Scientist: How does a nanobody grip a site where small alanines and glycines on a helix lie beside exposed hydrophobic groups and scattered charges? It has to cover the nonpolar surface while satisfying the polar groups. The target is an ABM domain-containing protein, and numbering runs sequentially along each chain, without an antibody scheme.

Target: MAETLEITTLRPAAGRTAKDFVEANADINAYLQRQPGFLWRRIVGTNDGRIIDIVAYDSLPHARAGAAGITGEMADSPVHATIDHDSVDWQITTALQYRM

Starting nanobody: QVQLQESGGGLVQPGGSLRLSCAASGRISSNAPMSWFRQAPGKEREFVAVAVGDDGATFYADSVQGRFTVSRDDAKNTVYLQMNSLKPEDTAVYYCAISKTPYGYGSYKYWGQGTQVTVSA

Computed backbone of the complex, before any changes:
Amino acid sequence: MAETLEITTLRPAAGRTAKDFVEANADINAYLQRQPGFLWRRIVGTNDGRIIDIVAYDSLPHARAGAAGITGEMADSPVHATIDHDSVDWQITTALQYRM
Amino acid sequence: QVQLQESGGGLVQPGGSLRLSCAASGRISSNAPMSWFRQAPGKEREFVAVAVGDDGATFYADSVQGRFTVSRDDAKNTVYLQMNSLKPEDTAVYYCAISKTPYGYGSYKYWGQGTQVTVSA
Repeated sequence: MAETLEITTLRPAAGRTAKDFVEANADINAYLQRQPGFLWRRIVGTNDGRIIDIVAYDSLPHARAGAAGITGEMADSPVHATIDHDSVDWQITTALQYRM
Repeated sequence: QVQLQESGGGLVQPGGSLRLSCAASGRISSNAPMSWFRQAPGKEREFVAVAVGDDGATFYADSVQGRFTVSRDDAKNTVYLQMNSLKPEDTAVYYCAISKTPYGYGSYKYWGQGTQVTVSA
């Protein structure tokens, strides 16, 4: 019932922009569309230049399966070059409240 | 800080089986990807398998698909690699590693010292 949100906060790599990150995600978007339980994705920018990437799944097992494929299948994605990897904070979260 | 220690390597004949273990000390998120890599002499380190959580979310390199199984026991803070139908080309030092993120964004932060697997006729 409640969505499982995978939330990643990051900064673009030196010399790169949030637009570069979004453009480099074409293969990840296609990959996500194929994943069981994928619901939606939002990539947003903060006032201080961070990117927040939110991926929603219908369950924790599906979110974990999505992450496993990102780690393996998508290891060569061009998205990696756009990220300051030392800046990354990644969590799979638990819904404490859901209101529509 | 997380420290990783692999065990279970050894010498085995082609077609044999081995089970590797990687015990972690320190706090690890149950969702953090735990991976196996291997490095053969004169070759670059290559991805073997990953587990995210302990509920069967896994992914395997094509070269080991169907022969190797990765699993986790989060209560013991341990990841396993069951290797069946071993071939000489599986000969390598096997390393476990923990990643900060599944998106392939980061480097693996914590690595074990490795355990040798030798498959020889």

Colleague: All the structures and binding outcomes here are computed, and none is measured. Initially, the binder's CDR2 lies along the target helix around Arg64 and Ala68, CDR1 reaches target Arg64, Trp90 and Ile92, and CDR3 meets target Ile70, Val88 and Trp90. Each variant is compared with its parent, the best design so far.

Scientist: What does G106N do in CDR3?

Colleague: Predicted binding is about the same, so the mutation is not kept. The glycine has no steady target contact, and asparagine only grazes target His85. Binder Tyr103 gains packing on target Val88, while binder Gly104 loses a backbone hydrogen bond to target His80.

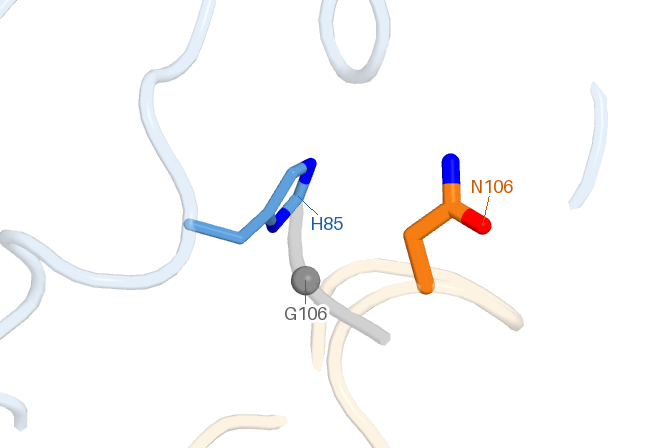
G106N beside target His85, with the old binder laid onto the new pose; in close-ups the old side chain is gray, the new one orange and target residues blue. Throughout, dashed lines are the polar contacts of just the one model drawn; the text counts only contacts that most of the models share.

Scientist: And K100L, also in CDR3?

Colleague: It makes little difference to predicted binding, and the parent stays. Lysine brushes target Val88 and Trp90, and leucine only Trp90, so the new hydrophobic group apparently finds little to cover.

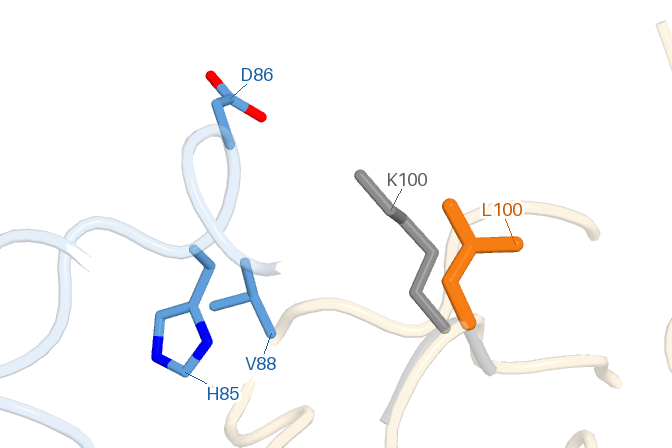
K100L with target His85, Asp86 and Val88.

Scientist: What about S30N in CDR1?

Colleague: Predicted binding is essentially unchanged, and serine stays. Both small polar side chains sit at the fringe of target Arg64, hardly touching it.

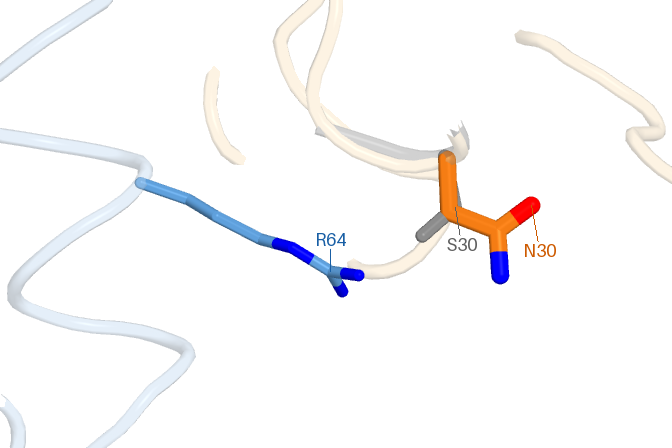
S30N with target Arg64.

Scientist: How does T101N in CDR3 fare?

Colleague: It is predicted to improve binding and becomes the parent. Asparagine packs against target Val88 and Trp90, as threonine does, but its neighbours shift. Binder Pro102 trades a backbone hydrogen bond to target Thr71 for packing against it, Tyr103 gains target Val88, and Gly104 loses its bond to target His80. Removing threonine's branch near the backbone may let the loop settle better.

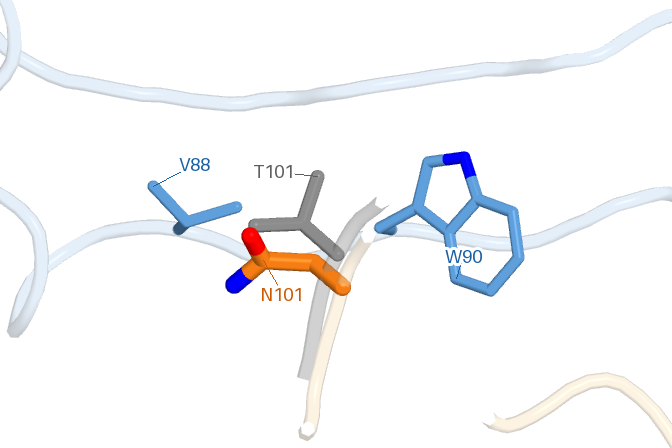
T101N with target Val88 and Trp90.

Scientist: What happens with Y103Q in the same loop?

Colleague: Predicted binding is far weaker, so tyrosine stays. In the parent it packs against target Thr8, Ile70, His80, Ile83, Val88 and Trp90, hydrogen-bonds to Thr8, and makes a backbone hydrogen bond with His85. Glutamine loses those bonds and merely skims part of the pocket, which seems to need a broad ring with a polar tip.

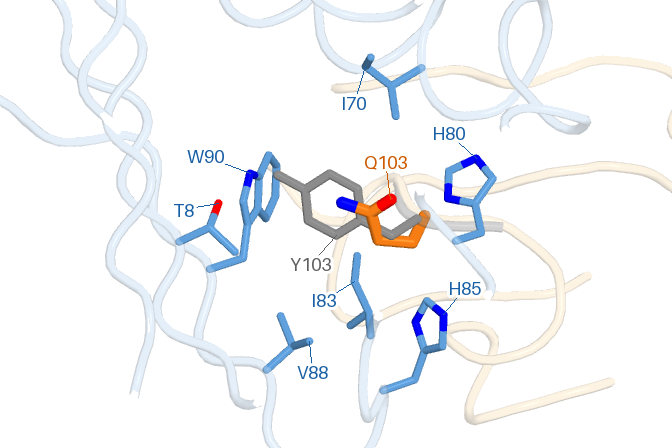
Y103Q with target Thr8, Ile70, His80, Ile83, His85, Val88 and Trp90.

Scientist: And V50I in CDR2?

Colleague: That is predicted to impair binding sharply, and it is dropped. Both residues rest on target Ala68 and Thr71, but binder Pro102 goes back from packing on Thr71 to hydrogen-bonding with it. The extra carbon may crowd a close fit, though the contacts alone don't explain so large a loss.

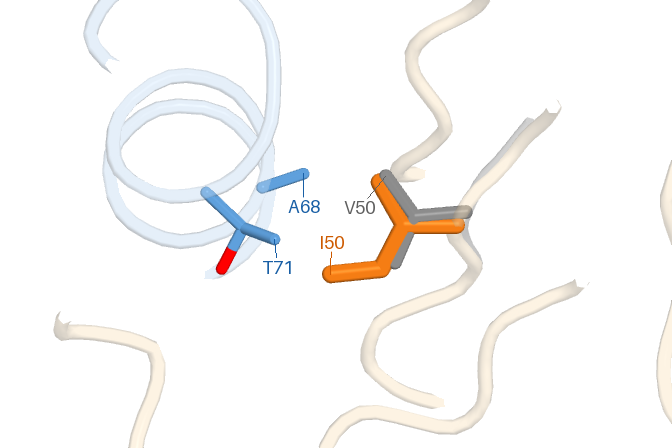
V50I with target Ala68 and Thr71.

Scientist: What does T58Y do in CDR2?

Colleague: Predicted binding is weaker, so threonine remains. Either side chain makes only glancing contact with target Ala68. The ring adds no packing, and the contacts leave the decline unexplained.

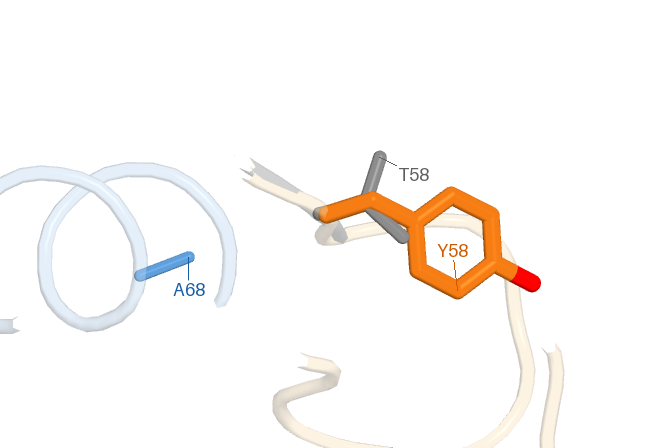
T58Y with target Ala68.

Scientist: How about G106E in CDR3?

Colleague: Predicted binding is stronger, and this variant becomes the parent. Glutamate packs against target His85, where glycine offers nothing, and binder Lys100 gains a hydrogen bond to that histidine's backbone. Since asparagine only grazed the histidine, the longer reach or the negative charge may be what helps.

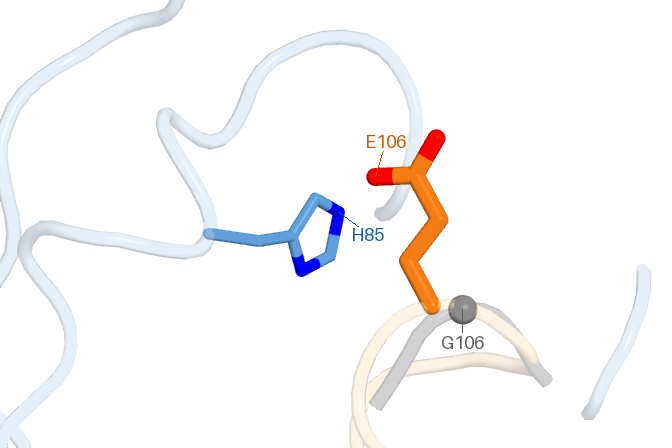
G106E with target His85.

Scientist: What follows from P33Y in CDR1?

Colleague: It is predicted to impair binding severely and is discarded. Proline lightly touches target Thr71 and Trp90, but with tyrosine no reliable pose emerges, so there are no new contacts to read. The ring may be too large, or the loop may need proline's rigidity.

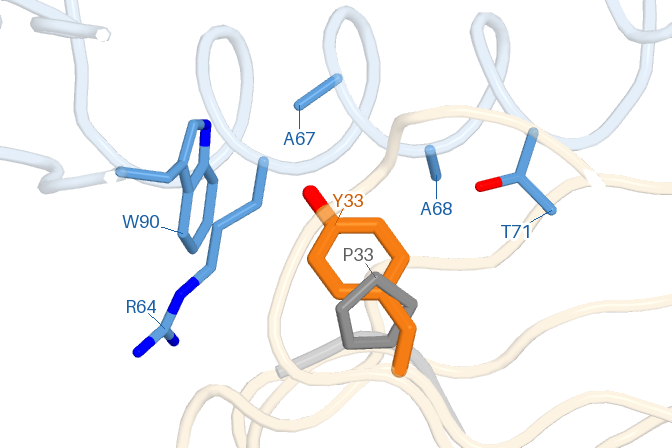
P33Y with target Arg64, Ala67, Ala68, Thr71 and Trp90.

Scientist: And A57E in CDR2?

Colleague: Predicted binding is much weaker, so alanine stays. Its methyl group sits against target Arg64 and Ala65. Glutamate keeps only the Arg64 packing and forms no salt bridge, which suggests that a snug fit matters more here than an opposite charge.

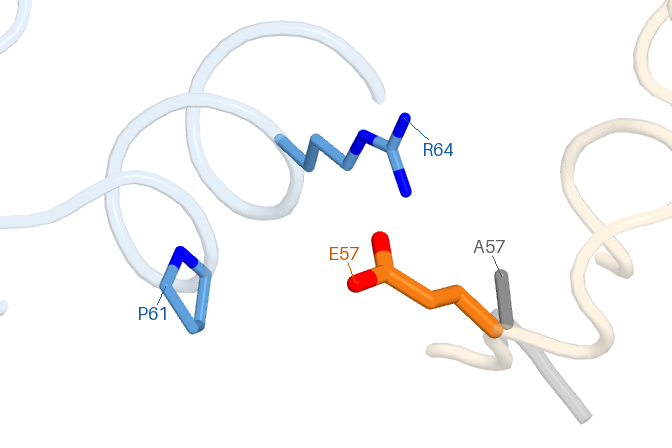
A57E with target Pro61 and Arg64, with the old binder laid onto the new pose.

Scientist: What about N31V in CDR1?

Colleague: The mutation is predicted to impair binding greatly and is not kept. Valine preserves the packing on target Trp90 and Ile92, but its side chain cannot make asparagine's hydrogen bond to target Arg64, a likely cost. Binder Lys100 also loses its bond to target His85, and Tyr103 its packing on target Val88.

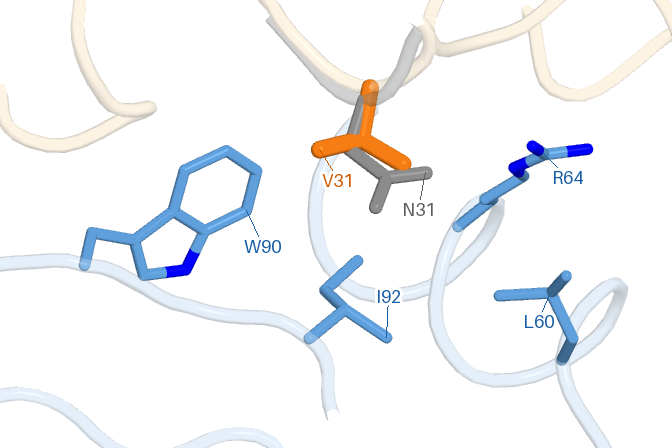
N31V with target Leu60, Arg64, Trp90 and Ile92.

Scientist: And N31Q at the same position?

Colleague: Predicted binding is weaker, though less drastically, and asparagine stays. Glutamine retains both the hydrogen bond to target Arg64 and the packing on Trp90 and Ile92. The two variants together suggest that the amide matters and fits best on the shorter side chain.

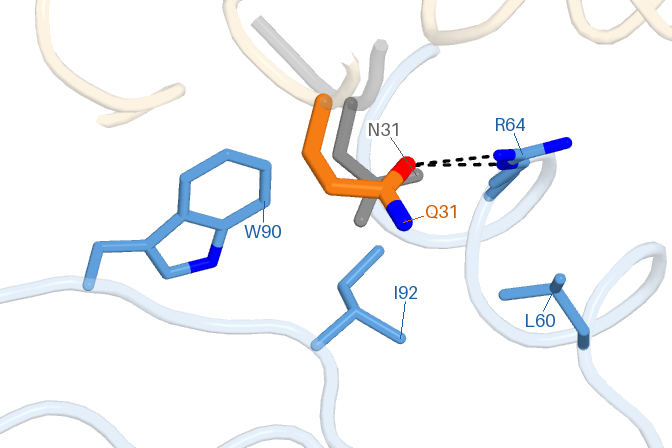
N31Q with target Leu60, Arg64, Trp90 and Ile92.

Scientist: How does S35R in CDR1 turn out?

Colleague: Far weaker binding is predicted, so serine remains. Arginine packs on target Thr71, which serine only brushes, but binder Pro102 loses its own packing there. Binder Tyr103 switches its hydrogen bond from target Thr8 to target Asp53 and gains Ile83, while Lys100 loses its bond to target His85. The long side chain seems to displace CDR3.

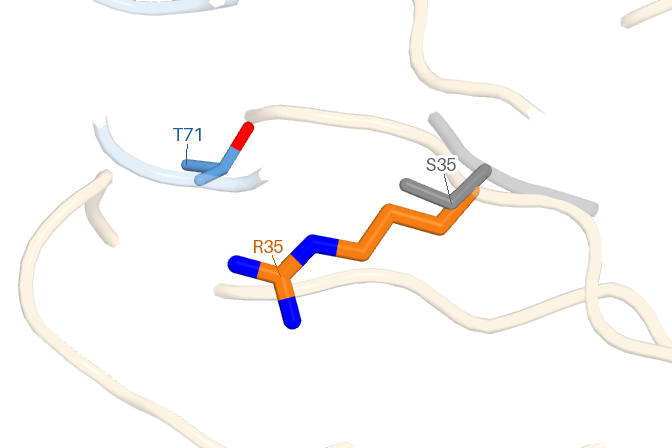
S35R with target Thr71.

Scientist: What does D54E do in CDR2?

Colleague: Predicted binding hardly moves, and the parent stands. Neither acid does more than graze target Arg64. Elsewhere, binder Lys109 gains a salt bridge to target Asp86 as Lys100 loses its bond to target His85.

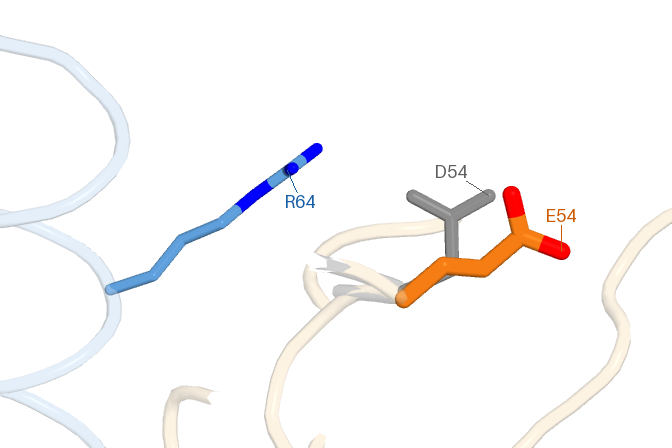
D54E with target Arg64.

Scientist: And F59V in that loop?

Colleague: It is predicted to impair binding, so phenylalanine stays. The ring spans target Ala68, Gly69, Gly72 and Glu73, whereas valine reaches only Ala68. Glycines leave a flat patch of helix that probably suits an aromatic face. Other contacts shift too, including a new salt bridge from binder Asp54 to target Arg64, without making up the loss.

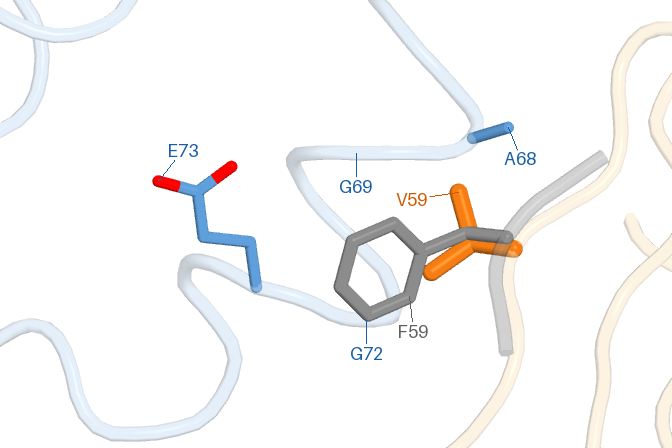
F59V with target Ala68, Gly69, Gly72 and Glu73.

Scientist: What about S99A in CDR3?

Colleague: This is predicted to improve binding, giving a new parent. Neither residue makes steady contact with the target. Binder Lys109 gains the salt bridge to target Asp86 and Lys100 loses its bond to target His85, but that same exchange brought no benefit with D54E. The contacts don't explain the gain, which may come from the loop's own shape.

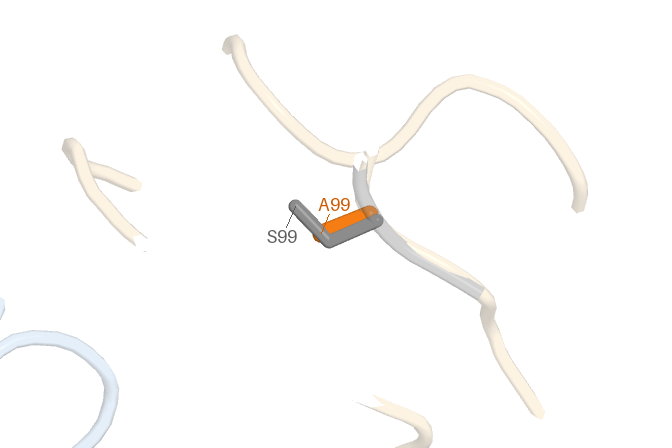
S99A, with no target residue close enough to be drawn.

Scientist: What does K100L do on this parent?

Colleague: Again predicted binding is about level, and lysine is retained. Both side chains just skim target Trp90. Binder Ser30 gains a hydrogen bond to target Arg64, while binder Asp55 loses its packing against that arginine.

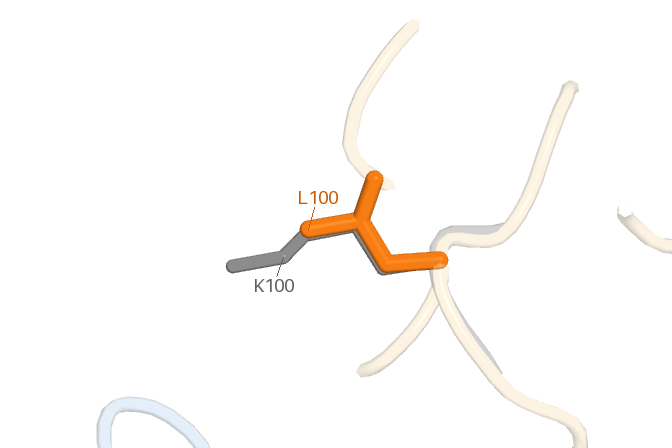
K100L, with no target residue close enough to be drawn.

Scientist: And P102Y in CDR3?

Colleague: Predicted binding is much weaker, and proline stays. It nestles among target Ala67, Ile70, Thr71 and Trp90, whereas the tyrosine variant has no dependable pose. A compact, rigid ring plausibly both fills this space and positions binder Tyr103.

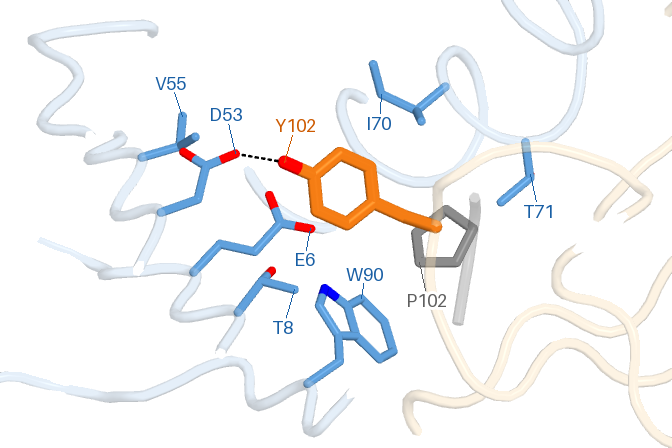
P102Y with target Glu6, Thr8, Asp53, Val55, Ile70, Thr71 and Trp90.

Scientist: Which design is best overall?

Colleague: The one carrying T101N, G106E and S99A, all in CDR3. Its predicted binding is far stronger than the starting nanobody's, and its interface is modelled with confidence.

Final nanobody: QVQLQESGGGLVQPGGSLRLSCAASGRISSNAPMSWFRQAPGKEREFVAVAVGDDGATFYADSVQGRFTVSRDDAKNTVYLQMNSLKPEDTAVYYCAIAKNPYGYESYKYWGQGTQVTVSA

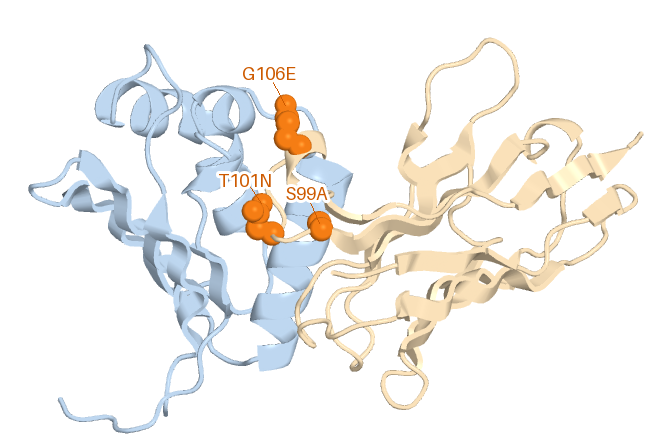
The whole final complex, with the target pale blue, the binder pale orange and the side chains that differ from the start as orange spheres.

Scientist: So what does this target want from a binder?

Colleague: The predictions favor a CDR3 with Pro102 between the target's helix and Trp90, and Tyr103 filling the adjoining pocket while hydrogen-bonding to target Thr8. Around them they favor Asn101 against target Val88 and Trp90, Glu106 against target His85, and Ala99 away from the interface.

Along the target helix, they favor compact binder residues at Val50 and Ala57 and an aromatic face at Phe59. Target Arg64 takes a hydrogen bond from the short amide of binder Asn31 and a salt bridge from binder Asp55, though the latter position is untested. Binder positions 30, 54 and 100 tolerate the substitutions tried. The predictions argue against extra bulk at binder positions 33, 35, 50, 57, 58 and 102, against losing the rings at 59 and 103, and against removing or lengthening the amide at 31.